Q: The target is nucleoid-associated protein HA039_15255 from Streptomyces liangshanensis: MSQLLQQAQQMQAGLLAAQRELTELAIEGSAGGGAVRVTVDGALQLKHVFIAPEAADPNDTEHLARLILTATENARASARETATSALLPAIADTLTHGIRQHLDPRHPNAAQRPRPTPE

The starting binder is a nanobody, numbered sequentially along its chain: QVQLVESGGGSVQAGGSLRLSCAASGRSFSLYSMAWFRQAPGKERENVAVIEFIGDSTYYAESVKGRFTISRDNAKNTVYLQMNSLKPEDTAVYYCAATRIYRENLLDESEFSYWGQGTQVTVSS

The two are predicted to dock like this:
Amino acid sequence: MSQLLQQAQQMQAGLLAAQRELTELAIEGSAGGGAVRVTVDGALQLKHVFIAPEAADPNDTEHLARLILTATENARASARETATSALLPAIADTLTHGIRQHLDPRHPNAAQRPRPTPE
Amino acid sequence: QVQLVESGGGSVQAGGSLRLSCAASGRSFSLYSMAWFRQAPGKERENVAVIEFIGDSTYYAESVKGRFTISRDNAKNTVYLQMNSLKPEDTAVYYCAATRIYRENLLDESEFSYWGQGTQVTVSS
Repeated sequence: MSQLLQQAQQMQAGLLAAQRELTELAIEGSAGGGAVRVTVDGALQLKHVFIAPEAADPNDTEHLARLILTATENARASARETATSALLPAIADTLTHGIRQHLDPRHPNAAQRPRPTPE
Repeated sequence: QVQLVESGGGSVQAGGSLRLSCAASGRSFSLYSMAWFRQAPGKERENVAVIEFIGDSTYYAESVKGRFTISRDNAKNTVYLQMNSLKPEDTAVYYCAATRIYRENLLDESEFSYWGQGTQVTVSS
């Protein structure tokens, strides 16, 4: 019972650590040849928008709006790819280490089992 | 935080090859874009190669295209620079650098948060 609870707590800690790693990423998408650049984190939270002065024409605000939408979608597409190509291996490594430690009979709890004697 | 340690530098004759390694300590290596920079005596530090954390896309300086290959092994937390057909002008201190920034283009030196100590590469004519 206590080993199963300990395993669950270790998995929860690993998932929370991976979530924090996601929020440390800065993933940029752009549009208009870089005139609009949008940054999201790995959890798709919008963090920054850059608009070059030449993209901010008060007589054509619909163009600027389209550039912002395009840059945002490009940023979010890259962030979604991170989950499948970079993040999942990092999460899997964290979970695998926790499971492997739990299944190893030579762990600190192994002293509760009788030792085989050659005699 | 991540710490970076380069190795594999040394002296080689022109036309020869060297392989640089950069070992990263810390978690989540697969979430860093990695780069090699170099600085020759009396010159500004220049970006040589980048390998990104999304899709393992690579970018190279024009002066090294076709001769240098950047690669990574996420299981070993290591990035490599294979340098072939070396020239005397490749002589420099080579630095490994890491960032959590992804951009589909070159990144400025200032956008890399973590740096190694550098390893010397000397190419004799």

A: Every structure and every effect on binding discussed here is a computed prediction, not a measurement.

Q: Does R100->F, in the binder's CDR3, improve binding to the target?

A: No, predicted binding is far worse. R100 forms salt bridges with the target's E21 and E24, rests against L25, and makes a backbone hydrogen bond with A26. With phenylalanine, the binder has no reliable placement on the target. An aromatic ring cannot pair with the two glutamates, which probably contributes. The starting design remains the baseline.

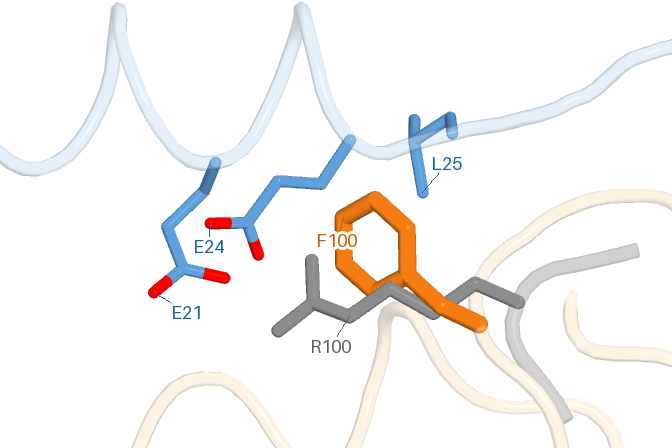
R100->F superimposed on the baseline pose near the target's E21, E24 and L25, with the old side chain gray, the new one orange and target residues blue. Throughout, dashed lines are the polar contacts of just the one model drawn; the text goes by what most predictions agree on, which may be fewer bonds.

Q: With L31->S in CDR1, would the binder hold on more firmly?

A: No, it is expected to hold far less firmly. L31 nestles among the target's E21, L25 and A86, and the serine design yields no trustworthy arrangement of the two proteins. A small polar side chain presumably leaves this partly hydrophobic patch uncovered. The baseline keeps leucine.

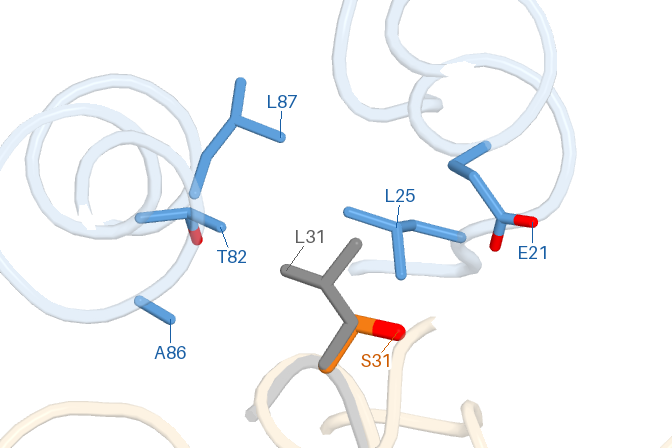
L31->S superimposed on the baseline pose, with the target's E21, L25 and A86.

Q: If we swap in R100->K, does the binder hold on any differently?

A: Not really; the prediction is about the same. Lysine reproduces both salt bridges, to the target's E21 and E24, along with the L25 contact and the backbone bond to A26. The binder's F53 and I54 also reach the target's I27, without clear benefit. Set beside phenylalanine, this suggests that a long, positive side chain is what counts. With no gain, arginine stays.

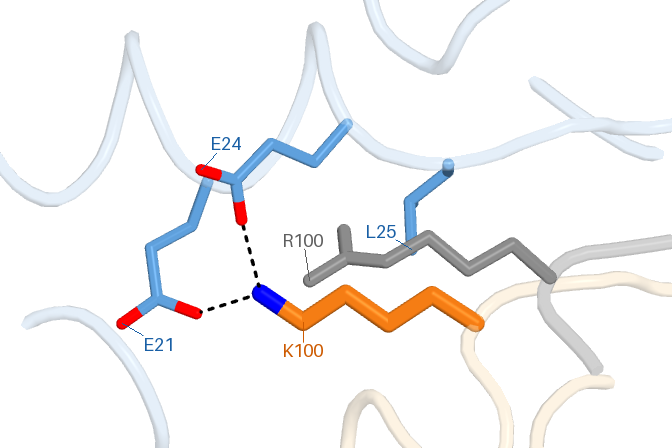
R100->K beside the target's E21, E24 and L25.

Q: Does R27->I, in the binder's CDR1, improve binding?

A: No, it makes predicted binding worse. The arginine only grazes the target's A17, and isoleucine makes no lasting contact. So faint a contact hardly explains the loss. An effect on the loop's shape or charge is possible, and R27 stays.

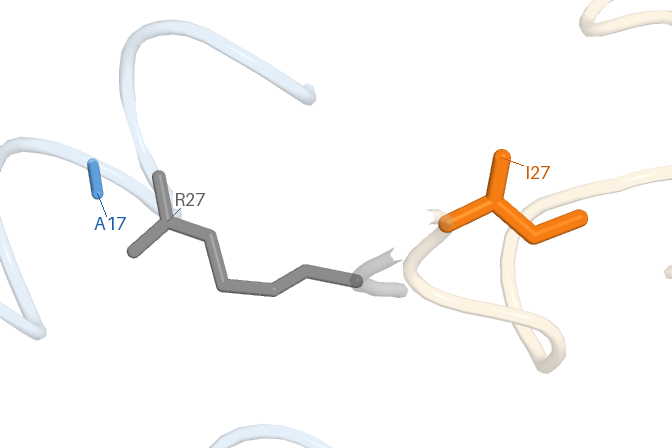
R27->I near the target's A17.

Q: Would R103->V, in CDR3, give a firmer hold?

A: No, the modelled hold is far weaker. R103 lies against the target's E28 and forms a salt bridge with it. With valine, the prediction cannot settle on a binding position. Valine is short and uncharged, so it likely supplies neither the reach nor the attraction that E28 calls for. The baseline is unchanged.

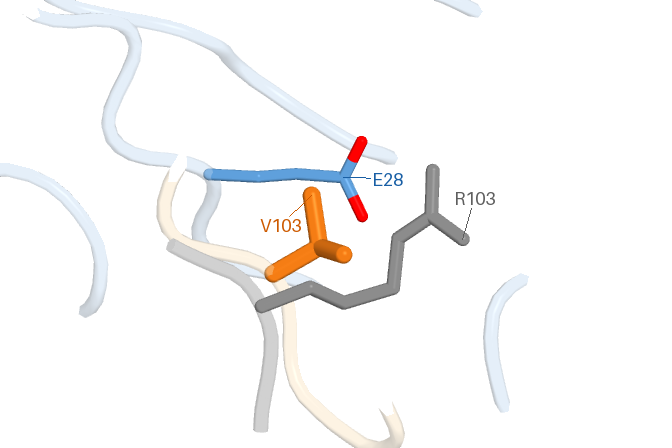
R103->V superimposed on the baseline pose beside the target's E28.

Q: If we swap in G55->R, in CDR2, does anything change?

A: Yes, the binder is predicted to hold on better. Glycine, having no side chain, only brushes the target's E81 and S85. Arginine lies along E81, on a target helix, and forms a salt bridge with it, while the binder's F53 gains contact with the target's I27. Giving an acidic residue a positive partner is the likely benefit. This design becomes the baseline.

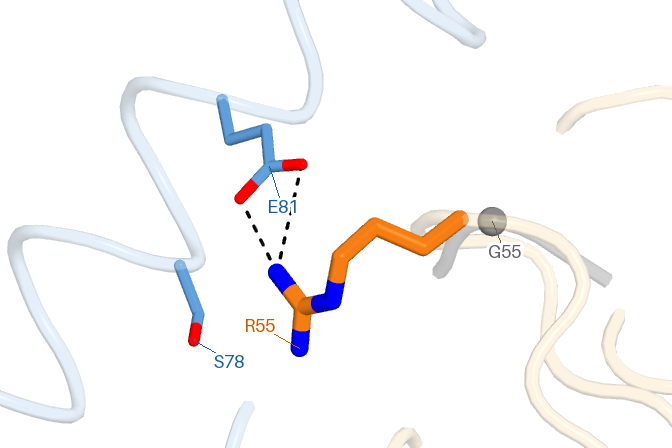
G55->R with the target's S78 and E81.

Q: Does E109->R, in CDR3, improve on that baseline?

A: No, it is roughly neutral in the prediction. Neither side chain keeps up any contact with the target. Extra positive charge alone seems insufficient, and probably needs an acidic partner within reach. The replacement is not carried forward.

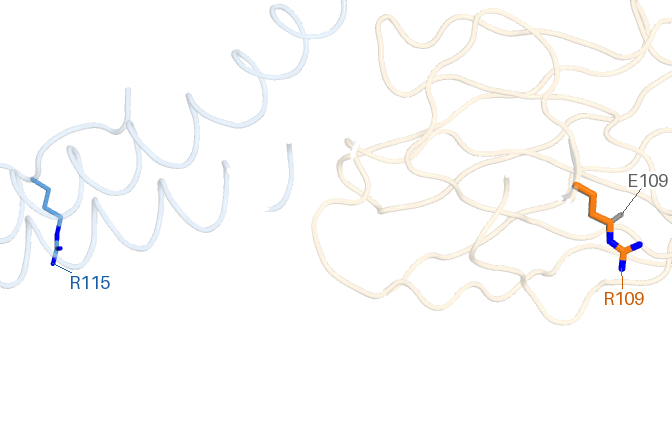
E109->R with the target's R115.

Q: With L31->D, would the binder grip the target more firmly?

A: No, less firmly, according to the prediction. In the current baseline, L31 touches the target's E21, L25, A86, L87 and A90. Aspartate gives up that packing and puts a negative charge near E21. The binder shifts: its R55 gains a hydrogen bond to the target's S78, but its S28 loses one to E21 and its F53 leaves the target's I27. Together with serine, this points to a need for hydrophobic bulk, so L31 stays.

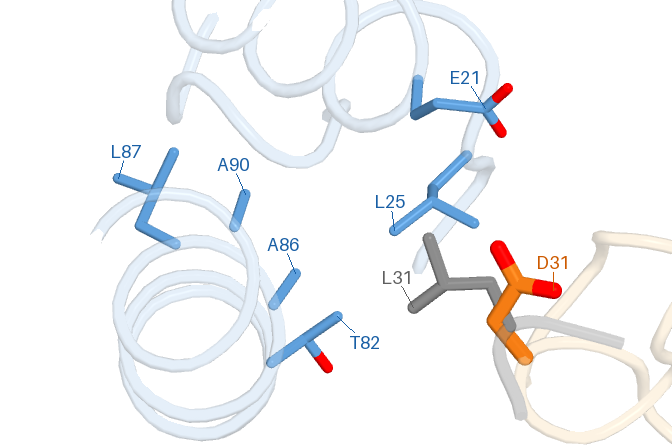
L31->D among the target's E21, L25, A86, L87 and A90.

Q: If we swap in R55->H, does the binder hold on any differently?

A: Yes, it loses some of its predicted hold. Histidine still touches the target's E81, but a hydrogen bond takes the place of the salt bridge. The binder moves, and its I54 loses contact with E81. Histidine is shorter and mostly uncharged at neutral pH, which supports the idea that arginine's charge and reach matter here. R55 is retained.

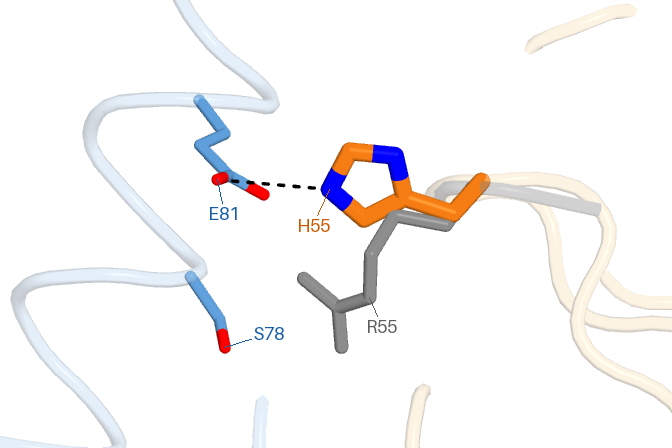
R55->H with the target's S78 and E81.

Q: Does S28->N, in the binder's CDR1, improve binding?

A: No, predicted binding is about level. Serine hydrogen-bonds to the target's E21. Asparagine keeps that bond and adds some packing against E21, with a shift in the binder's placement. Either small polar side chain appears adequate, and the baseline keeps serine.

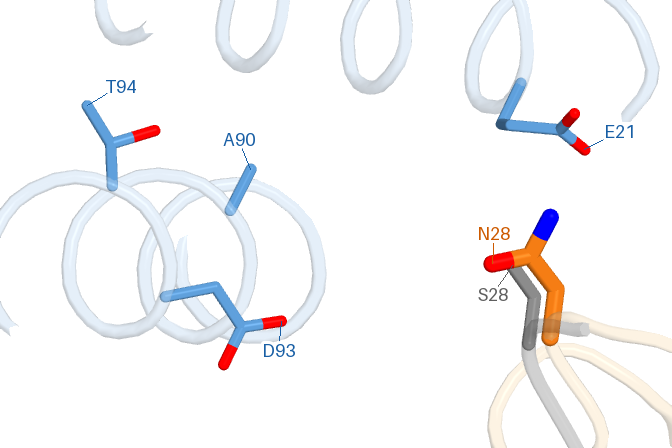
S28->N near the target's E21, A90, D93 and T94.

Q: Would I54->N, in CDR2, make the hold firmer?

A: No, the computed hold is far weaker. I54 sits against the target's S78 and E81, and with asparagine no dependable complex emerges. Although those neighbors are polar, the branched hydrocarbon side chain may fit the helix surface in a way that an amide cannot. Isoleucine stays.

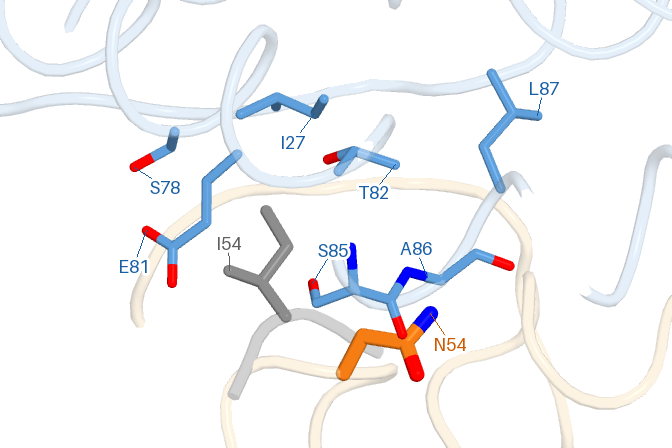
I54->N superimposed on the baseline pose, with the target's I27, S78, E81 and T82.

Q: If we swap in R100->N, is the hold any different?

A: Yes, it is predicted to weaken. Asparagine keeps the contact with the target's L25 and the backbone bond to A26, and it hydrogen-bonds to the backbone of E24. However, the salt bridges to E21 and E24 both disappear and the binder shifts. A neutral hydrogen bond seems to be only a partial substitute for the charge that arginine and lysine provide. The baseline stands.

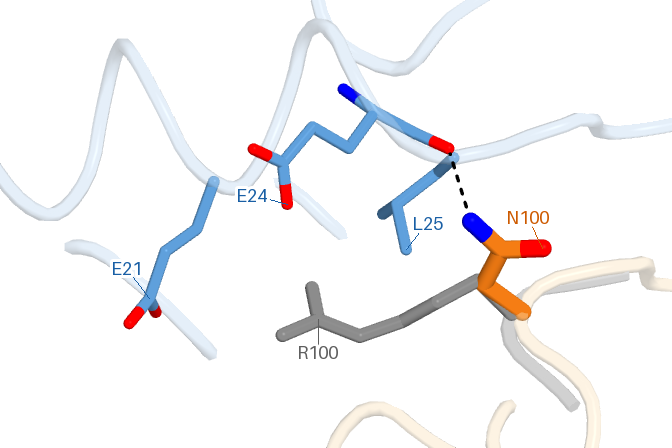
R100->N beside the target's E21, E24 and L25.

Q: Does F53->Y, in CDR2, improve binding?

A: No, it makes predicted binding far worse. F53 fits against the target's L25, I27 and T82, whereas tyrosine retains only T82. A new hydrogen bond from the binder's R100 to the backbone of the target's E21 does not compensate. Tyrosine adds just a hydroxyl group, so this hydrophobic site may have neither room nor a partner for it. Phenylalanine stays.

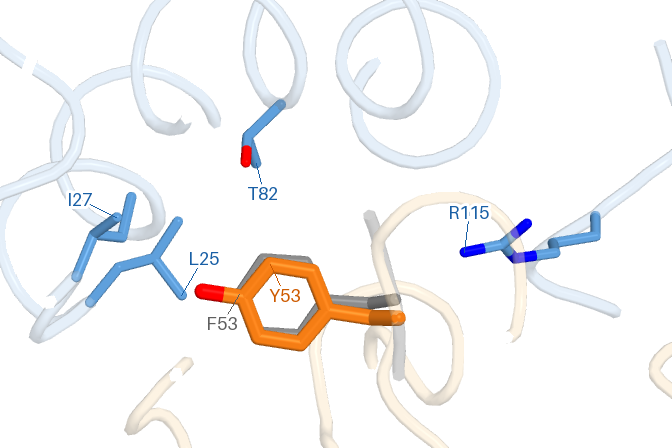
F53->Y with the target's L25, I27 and T82.

Q: With I54->M, would the binder hold on more firmly?

A: No, it is expected to hold far less firmly. Isoleucine rests on the target's S78 and E81, while the methionine design finds no convincing position on the target. Methionine is hydrophobic too, but longer, unbranched and more flexible. Since asparagine also does badly, isoleucine's shape probably matters as well as its greasiness. The baseline keeps I54.

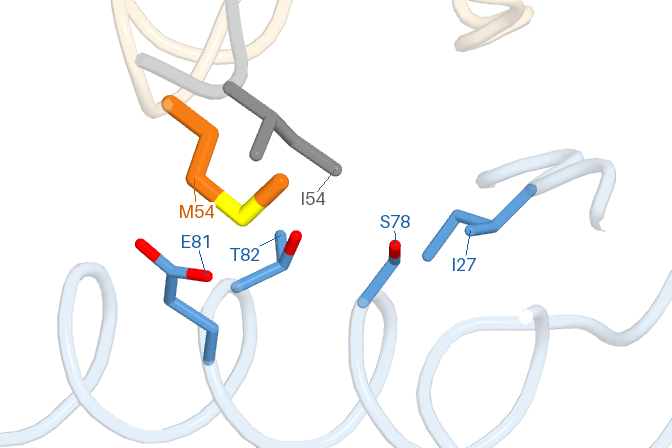
I54->M superimposed on the baseline pose, with the target's I27, S78, E81 and T82.

Q: If we swap in E52->N, in CDR2, does the hold change?

A: Yes, the predicted hold improves. Neither residue makes a persistent contact with the target. The binder shifts and its I54 loses contact with the target's E81, so the contacts do not explain the gain. Removing a negative charge next to F53 and I54 might ease the approach to an acidic surface, or alter how the loop sits. This design, carrying both N52 and R55, is the new baseline.

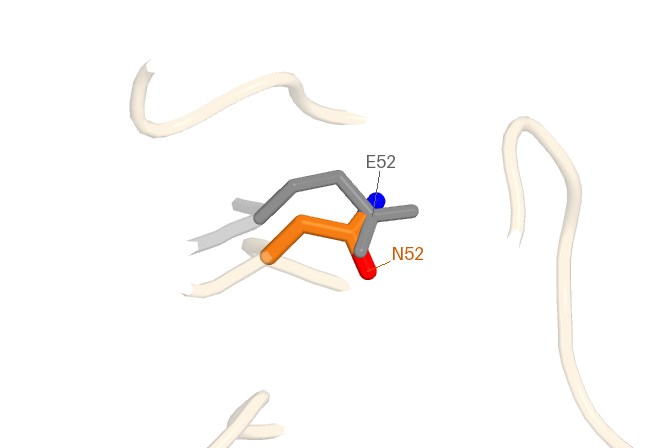
E52->N, with no target residue close enough to be drawn.

Q: Does R100->N improve binding on this new baseline?

A: No, the prediction is again worse. Asparagine bonds to the backbone of the target's E24 and preserves the L25 and A26 contacts, but forfeits the salt bridges to E21 and E24. The binder's I54 also loses the target's T82. A loss on both baselines strengthens the case for positive charge here, and R100 stays.

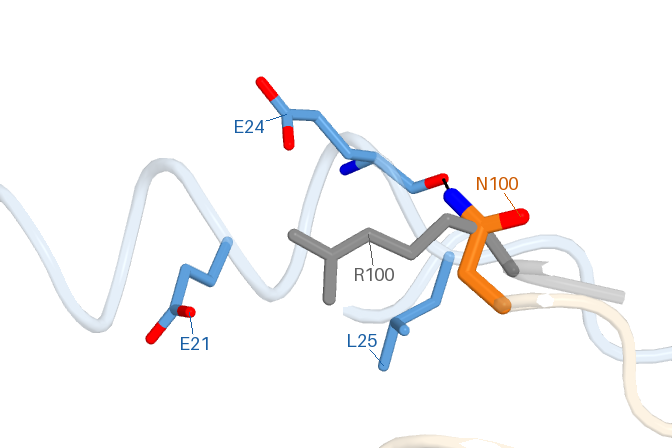
R100->N in the N52 design, beside the target's E21, E24 and L25.

Q: Would R103->Y give the binder a firmer hold?

A: No, the modelled hold is weaker. Tyrosine lies against the target's E28 and R37, and the binder's Y102 gains contact with the target's S78, but arginine's salt bridge to E28 is gone. Tyrosine's bulk may preserve packing that valine cannot, yet both lack the charge, the likely reason that both fall short. The replacement is dropped.

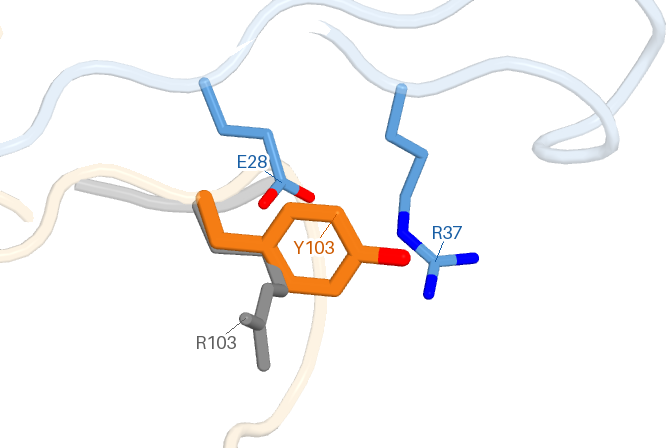
R103->Y with the target's E28 and R37.

Q: Which design is best overall?

A: The one with E52->N/G55->R. It is predicted to bind far better than the starting design, although confidence in its modelled interface is only moderate.

Its sequence is: QVQLVESGGGSVQAGGSLRLSCAASGRSFSLYSMAWFRQAPGKERENVAVINFIRDSTYYAESVKGRFTISRDNAKNTVYLQMNSLKPEDTAVYYCAATRIYRENLLDESEFSYWGQGTQVTVSS

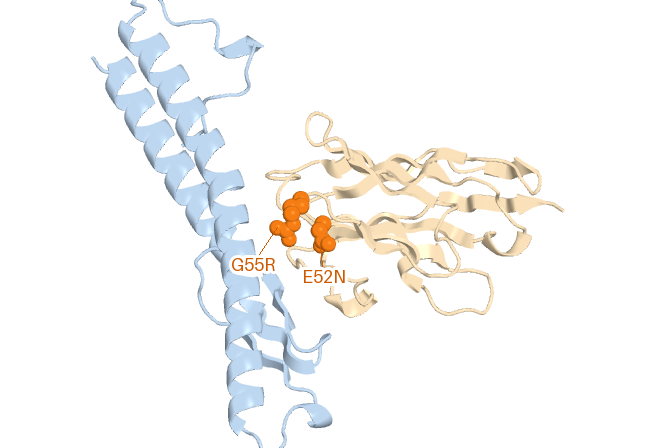
The whole final complex, with the target pale blue, the binder pale orange and the side chains from E52->N/G55->R as orange spheres.

Q: What does this target want from a binder?

A: The predictions favor positive side chains placed directly against its glutamates. That means arginine or lysine at binder position 100 for the target's E21 and E24, R103 for the target's E28, and R55 for the target's E81.

They also favor closely fitting hydrophobic side chains: the binder's L31 against the target's L25 and A86, its F53 against L25, I27 and T82, and its I54 against I27, S78 and T82. The binder's R100 and Y102 add backbone hydrogen bonds along the target's A26 to E28, though Y102 itself is untested. On the binder's periphery, serine or asparagine serves at position 28, asparagine is preferred to glutamate at 52, and arginine to isoleucine at 27.

The predictions argue against neutral replacements for the salt-bridging arginines, small polar or acidic residues at binder position 31, and even seemingly mild replacements such as F53->Y or I54->M. Positive charge added out of reach of the target, as at binder position 109, brings no predicted gain.